# Antibody Fv designs against ribosomal protein bS20

The target is bacterial small ribosomal subunit protein bS20: MANHKSAKKRARQTIVRNARNTIRRSSVKNAVKKVRLAIEEGNKENASSLLVAAQKQLAKLAKHGVIKRNSAARRTSRLASQVNNI

The starting Fv, numbered sequentially along each chain: VH: QVHLVQSGSELKKPGASVKVSCKASGYTFTNLIIKWVRQAPGQGLEWMGWINMDTGKPAYAQGFTGRFVFSLDTSVDTAFLEISSLKTEDTGIYYCATNDRSLGVYSSGFSRNLGVWGRGTLVTVSS VL: QSVLTQPPSASGTPGQSVNISCSGSSSNGEFLYLYWYQQLPGTAPKLLIYRDDERPSGVPDRFSGSKSDTSASLAISGLRSEDEADYYCATFDTSLGAVLFGGGTKLTVL

Predicted structure:
Amino acid sequence: MANHKSAKKRARQTIVRNARNTIRRSSVKNAVKKVRLAIEEGNKENASSLLVAAQKQLAKLAKHGVIKRNSAARRTSRLASQVNNI
Amino acid sequence: QVHLVQSGSELKKPGASVKVSCKASGYTFTNLIIKWVRQAPGQGLEWMGWINMDTGKPAYAQGFTGRFVFSLDTSVDTAFLEISSLKTEDTGIYYCATNDRSLGVYSSGFSRNLGVWGRGTLVTVSS
Amino acid sequence: QSVLTQPPSASGTPGQSVNISCSGSSSNGEFLYLYWYQQLPGTAPKLLIYRDDERPSGVPDRFSGSKSDTSASLAISGLRSEDEADYYCATFDTSLGAVLFGGGTKLTVL
């Protein structure tokens, strides 16, 4: 009986965590897409503002363990370099 | 819709200069950016740089910071490419181009698409 | 540094499909948006595909673009003899501050 209740609790926790992580990944994808579009349109001021938002979302993804911290830093640095060069 | 009309073919000797024109019409917006692209005979497209028609600010690709000068005459909405000290390897077709504003998300002059092209100006440099 | 590589040639027969590849090799940045240009013999280039897979008005839907992390492809279905042209991929290289063109692909329709 205890083993069935523990497995059911772990299954529910996994569903909730996966749903949260899906939302976090989608938020990062959207934020990065906005930066890339602003770079493509040559709008440096808009791209700089959107970069700040993307940095925050990447950091959040790393804080919750979805990606490694050095991966978040590397992706942020690439975007920042692209923004600075427009 | 923007239209770009380029000047006619040029036949030059090495050491001479040439000035290619690109007249823009059919627009009412600001920050029209004229981009220049070279194509040597039988070769691919090569980016040369651009000039902003409103500010007169040019930018040159690497390799085009010497004998190549972008300029403009705003009274006739015309951009110019001048090539000095012509060499035989300068032979090619010189295109002016700009973005199609209808394709940009922000409707800015800085969009990267080359949606509008002139017909090109053939410059032949031979001795 | 930043290079867009295309096969120098491609061929197909009328009614068939062809794919033209474009791949980037750069250590400095990721592949932003891809553009495709068609250059018919003796004419200026024409914008065919923008932002990876979008078509300007007037470009038939038999032209389609796709992109992955390191490569892009132009697909032409229902080949016609008038599709015989040079095709260039392009991107904006943020490290150079310039448009980078691929070397071009000559398409022959046999």

All structures and binding outcomes here are computed predictions, and none comes from an experiment.

## Heavy CDR3 and light CDR1

Problem: Heavy Tyr106, in CDR3, rests against target Ala38 and Glu41. What happens with arginine in its place?

Solution: Predicted binding is weaker than for the starting design, which remains the running best. The mutant has no reliable pose, but the site may suit a ring better than a flexible, charged chain.

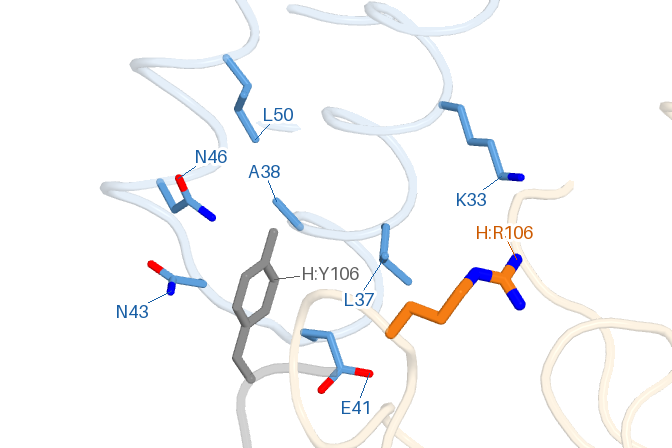
Arginine in place of heavy Tyr106, overlaid on the earlier pose near target Ala38 and Glu41, with the old side chain gray, the new orange and target residues blue. Dashes in these pictures mark polar contacts in a single prediction; the description keeps to bonds found in a majority of the models.

Problem: Heavy Gly104 grazes target Glu41, while light Leu32 packs against target Arg36 and Ile39. What about proline in place of Gly104 and glutamate in place of Leu32?

Solution: The pair is expected to reduce affinity. Its placement is uncertain, and either a stiffened loop or a charge beside Ile39 could be responsible.

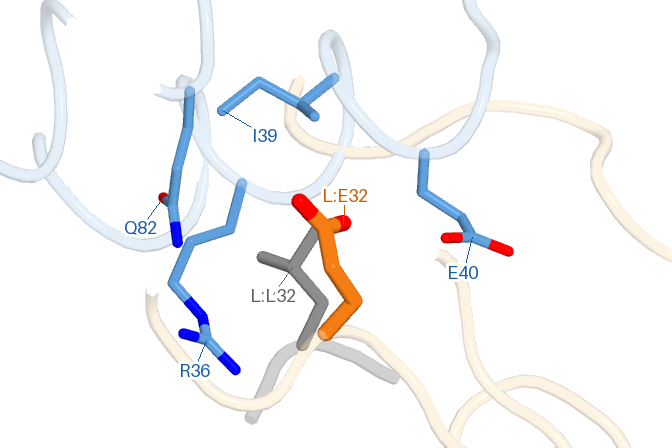
Glutamate in place of light Leu32, overlaid on the earlier pose near target Arg36 and Ile39.

Problem: How does a mutant fare with arginine in place of heavy Gly104 and tryptophan in place of heavy Tyr106, both bordering target Glu41?

Solution: By the model, it is less likely to bind. No dependable pose emerges, though two larger side chains may crowd the loop.

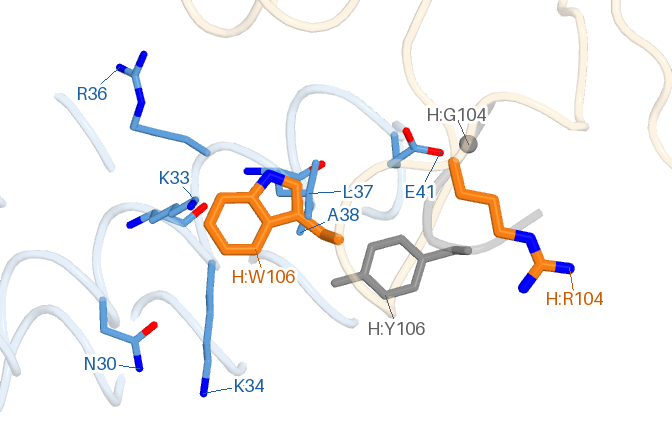
Heavy Trp106 and Arg104, overlaid on the earlier pose near target Leu37, Ala38 and Glu41.

Problem: Heavy Ser111 hydrogen-bonds to target Glu41. What does lysine in its place do?

Solution: The swap is predicted to be damaging. The new contacts are unresolved, but lysine may be too long here despite its complementary charge.

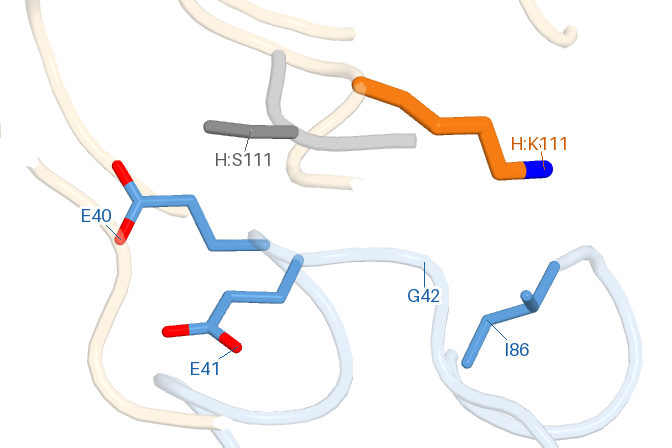
Lysine in place of heavy Ser111, near target Glu40 and Glu41.

## Around target Glu40, Glu41 and Gly42

Problem: Light Tyr35 packs against and hydrogen-bonds to target Glu40, and light Phe92 brushes target Glu40 and Ile86. What follows from arginine in place of Tyr35 and leucine in place of Phe92?

Solution: Predicted binding is weaker, with no trustworthy pose. Removing two rings may dismantle the seat for Glu40, though neither swap is tested alone.

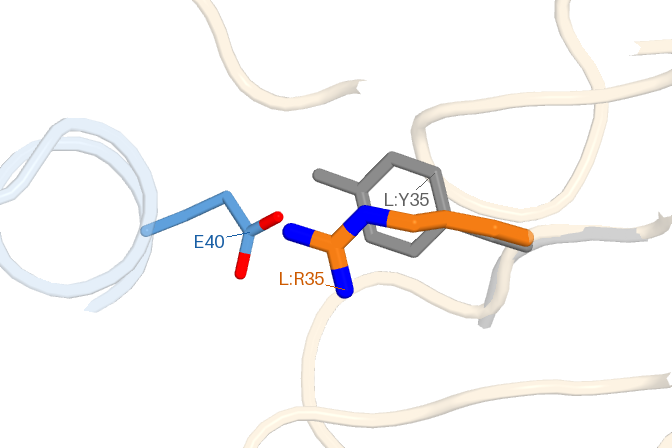
Arginine in place of light Tyr35, overlaid on the earlier pose beside target Glu40.

Problem: Heavy Ser108 hydrogen-bonds to the backbone of target Glu41, and light Gly97 just reaches target Asn85. What about glycine in place of Ser108 and alanine in place of Gly97?

Solution: This mutant is expected to reduce affinity. The model cannot place it firmly, and either swap might disturb its CDR3 loop.

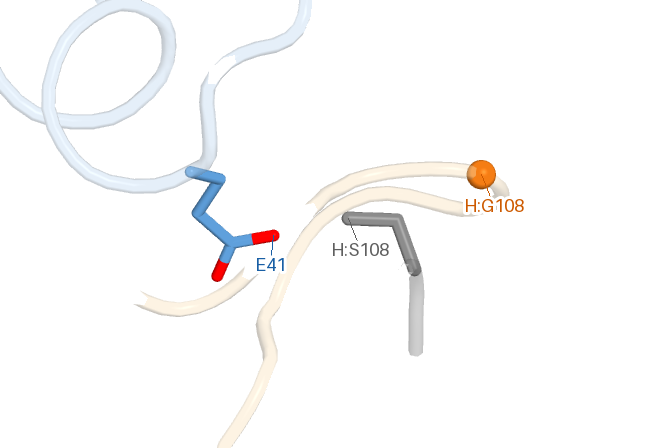
Glycine in place of heavy Ser108, beside target Glu41.

Problem: Heavy Gly104 skims target Glu41, and heavy Phe110 lies against target Gly42. What if tyrosine stands in place of each?

Solution: The combination is predicted to be damaging and lacks a settled pose. Every mutant replacing Gly104 has lost ground, so the loop may need glycine there, but each has carried a second swap.

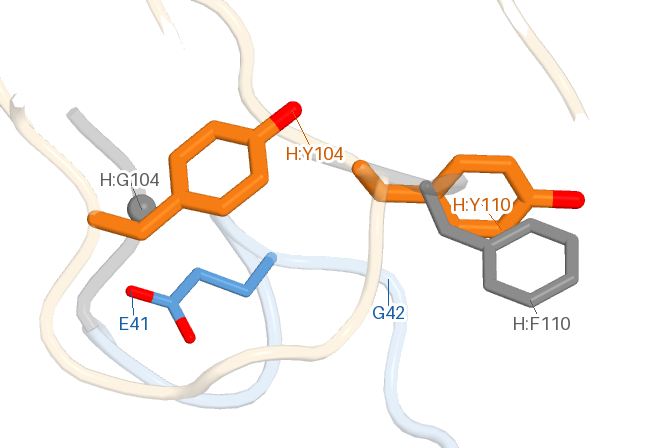
Tyrosines in place of heavy Gly104 and Phe110, near target Glu41 and Gly42.

Problem: What does glycine in place of heavy Ser108, the partner of target Glu41's backbone, do alone?

Solution: Predicted binding is again weaker, so this swap needs no help from light Ala97 to do harm. The pose is unclear; glycine removes a hydroxyl and may also loosen the loop.

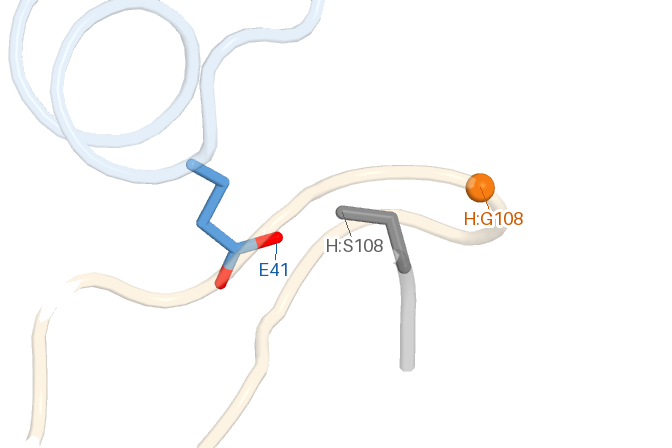
The single swap of glycine in place of heavy Ser108, beside target Glu41.

Problem: Heavy Phe110 covers target Gly42. How does aspartate fare in its place?

Solution: The mutant is less likely to bind, by the model. No firm contacts can be read, but it plausibly suffers from losing a ring and adding negative charge near target Glu40 and Glu41.

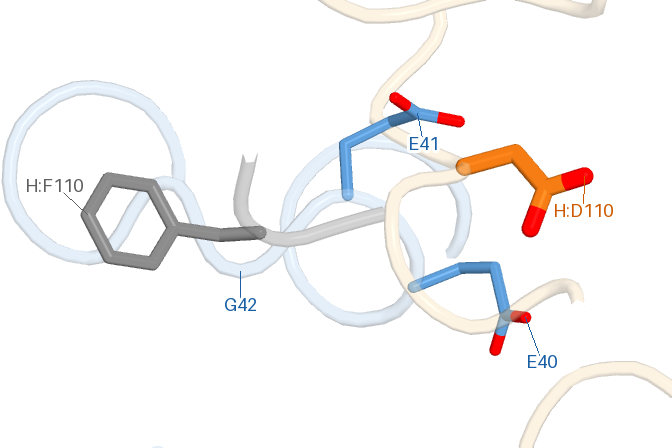
Aspartate in place of heavy Phe110, overlaid on the earlier pose near target Glu40, Glu41 and Gly42.

## Partners of target Arg36, Leu37 and Glu41

Problem: Heavy Ser111 hydrogen-bonds to target Glu41, and light Glu30 forms a salt bridge with target Arg36. What happens with tyrosine in place of both?

Solution: Affinity is expected to fall, and the binding geometry is uncertain. Tyrosine cannot keep the salt bridge and may be too bulky at heavy position 111.

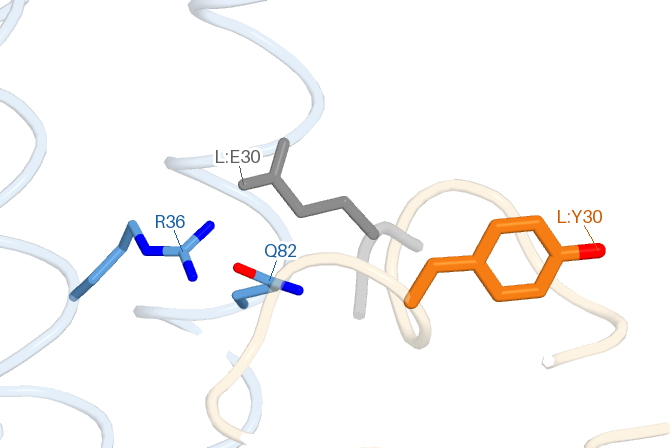
Tyrosine in place of light Glu30, near target Arg36 and Gln82.

Problem: Heavy Val105 packs against target Leu37, and its backbone hydrogen-bonds to target Glu41. What about proline in its place?

Solution: The swap is predicted to be damaging. No reliable pose is found, but proline has no backbone NH and so would probably forfeit the bond to Glu41.

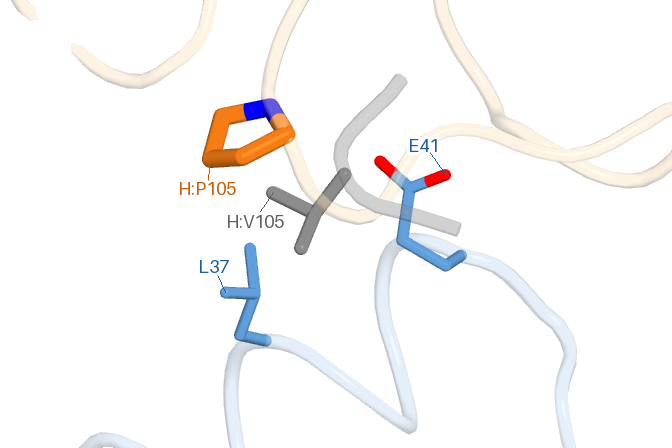
Proline in place of heavy Val105, overlaid on the earlier pose near target Leu37 and Glu41.

Problem: Light Phe31 bonds through its backbone to target Arg36, while heavy Ser111 bonds to target Glu41. What follows from leucine in place of Phe31 and tyrosine in place of Ser111?

Solution: Predicted binding is weaker, and the starting design is still the running best. The contacts are undetermined. All the larger residues tried at heavy position 111 fit a shortage of room there, although Leu31 may contribute.

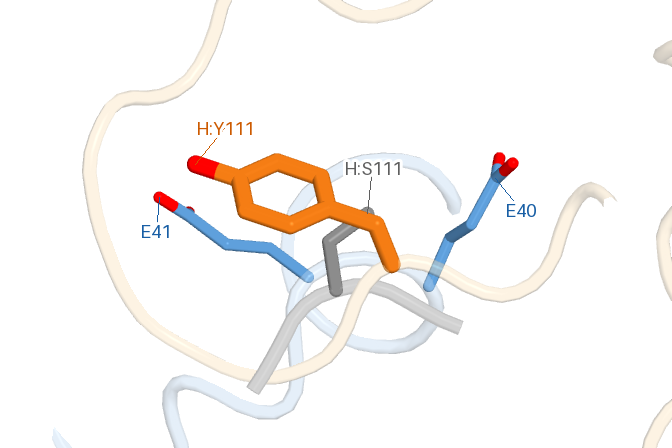
Tyrosine in place of heavy Ser111, near target Glu40 and Glu41.

Problem: Light Tyr33 lies against target Leu37 and Glu40. Light Thr94, in CDR3, contacts target Gln82 and bonds through its backbone to target Asn85. What about phenylalanine in place of Tyr33 and asparagine in place of Thr94?

Solution: The pair is expected to enhance affinity greatly and becomes the running best. Phe33 packs against target Lys33, Arg36 and Leu37. Asn94 meets target Ile39 and hydrogen-bonds to both the side chain and backbone of Gln82.

Elsewhere, heavy Tyr106 trades packing on target Glu41 for target Leu50, and the backbones of heavy Tyr106 and Ser107 now bond to Glu41. That glutamate loses its hydrogen bond with heavy Ser108 and its salt bridge with light Arg51. A less polar ring and a versatile amide may together seat the Fv better, but neither earns the credit alone.

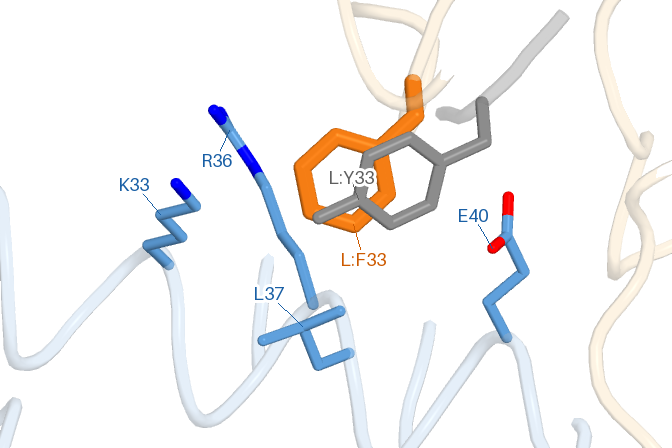
Phenylalanine in place of light Tyr33, near target Lys33, Arg36, Leu37 and Glu40.

## Along the target's Lys33 to Leu50 surface

Problem: In the running best, heavy Phe110 rests on target Glu41. What does tyrosine in its place do?

Solution: It is predicted to be tolerated, with about the same binding, and is not carried forward. Tyr110 also rests on Glu41, and its hydroxyl apparently adds little. This hints that Tyr104 hurt the earlier double mutant, though the background differs.

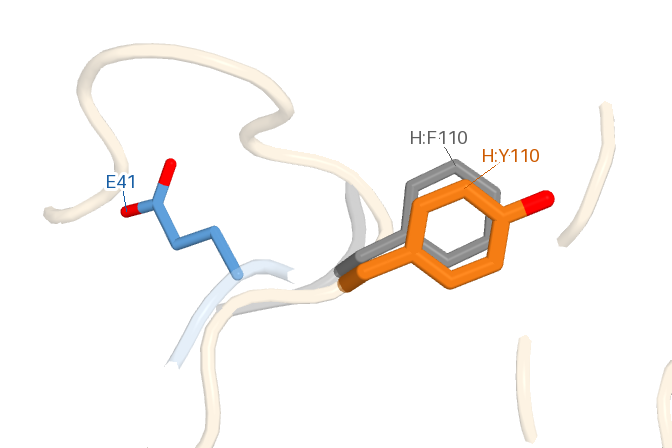
Tyrosine in place of heavy Phe110, beside target Glu41.

Problem: Light Phe33 packs against target Lys33, Arg36 and Leu37. How does leucine fare in its place?

Solution: Predicted binding is stronger, making this mutant the running best. Leu33 keeps those contacts and adds target Glu40. Target Lys33 gains a salt bridge with light Asp53 and a hydrogen bond with the backbone of light Arg51. The backbone of heavy Tyr106 bonds to target Asn43, while heavy Ser111 stops packing on Glu41. The smaller nonpolar side chain probably lets light CDR2 approach the helix.

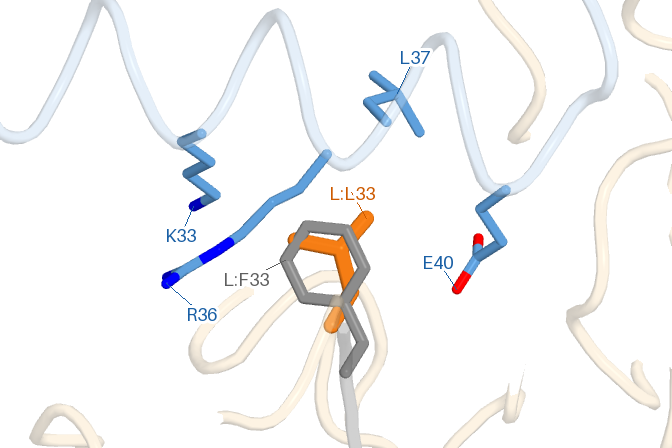
Leucine in place of light Phe33, near target Lys33, Arg36, Leu37 and Glu40.

Problem: Heavy Tyr106 now contacts target Leu37, Ala38, Asn43, Asn46 and Leu50, with backbone bonds to Glu41 and Asn43. Light Asp52 lightly touches target Lys33. What about serine in place of Tyr106 and lysine in place of Asp52?

Solution: The pair is expected to reduce affinity sharply, so the running best stands. No credible pose results. Serine probably cannot fill the ring's space, and lysine may repel target Lys33; their shares cannot be separated.

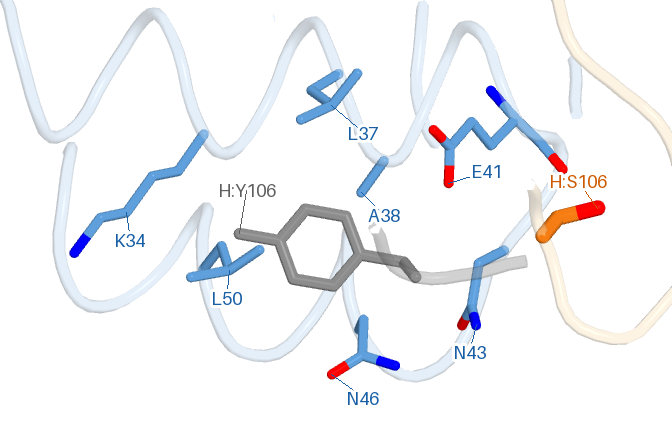
Serine in place of heavy Tyr106, overlaid on the earlier pose near target Leu37, Ala38, Asn43, Asn46 and Leu50.

## What the target wants

The best design overall has leucine in place of light Tyr33 and asparagine in place of light Thr94. Its predicted binding is much stronger than the start's, and its interface is modelled with moderate confidence.

Its sequence: VH: QVHLVQSGSELKKPGASVKVSCKASGYTFTNLIIKWVRQAPGQGLEWMGWINMDTGKPAYAQGFTGRFVFSLDTSVDTAFLEISSLKTEDTGIYYCATNDRSLGVYSSGFSRNLGVWGRGTLVTVSS VL: QSVLTQPPSASGTPGQSVNISCSGSSSNGEFLLLYWYQQLPGTAPKLLIYRDDERPSGVPDRFSGSKSDTSASLAISGLRSEDEADYYCATFDNSLGAVLFGGGTKLTVL

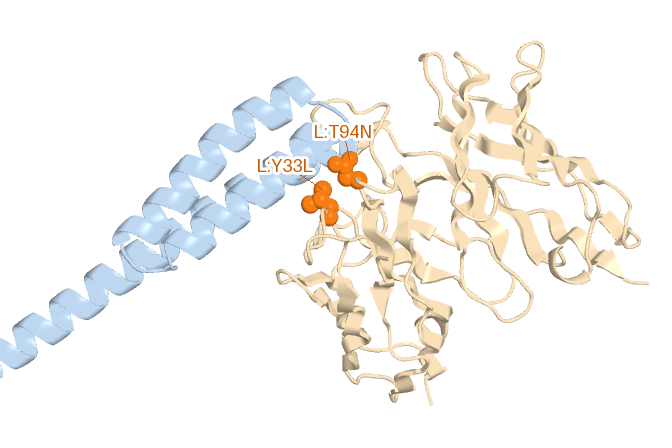
The final complex, with the target pale blue, the binder pale orange and side chains that differ from the start as orange spheres.

The predictions favor a binder that covers the target helix from Lys33 to Glu41. Around target Leu37, they favor compact nonpolar residues at light 33 and heavy 105, and tyrosine at heavy 106 reaching toward target Leu50. Target Lys33 and Arg36 pair with light Asp53 and Glu30. Target Glu40 takes a hydrogen bond from light Tyr35, while Glu41 accepts backbone bonds from heavy 105 to 107 and lies against phenylalanine or tyrosine at heavy 110. Asparagine at light 94 suits target Gln82, though it is only tested within a pair.

In the heavy chain, the predictions argue against proline at 105, arginine at 106, glycine at 108, aspartate at 110 and lysine at 111. Replacing heavy Gly104 or light Glu30, Leu32 or Tyr35 also looks risky, on evidence from double mutants only. Positive charge alone appears insufficient near the target's glutamates, where the model seems to reward close fit and backbone hydrogen bonds.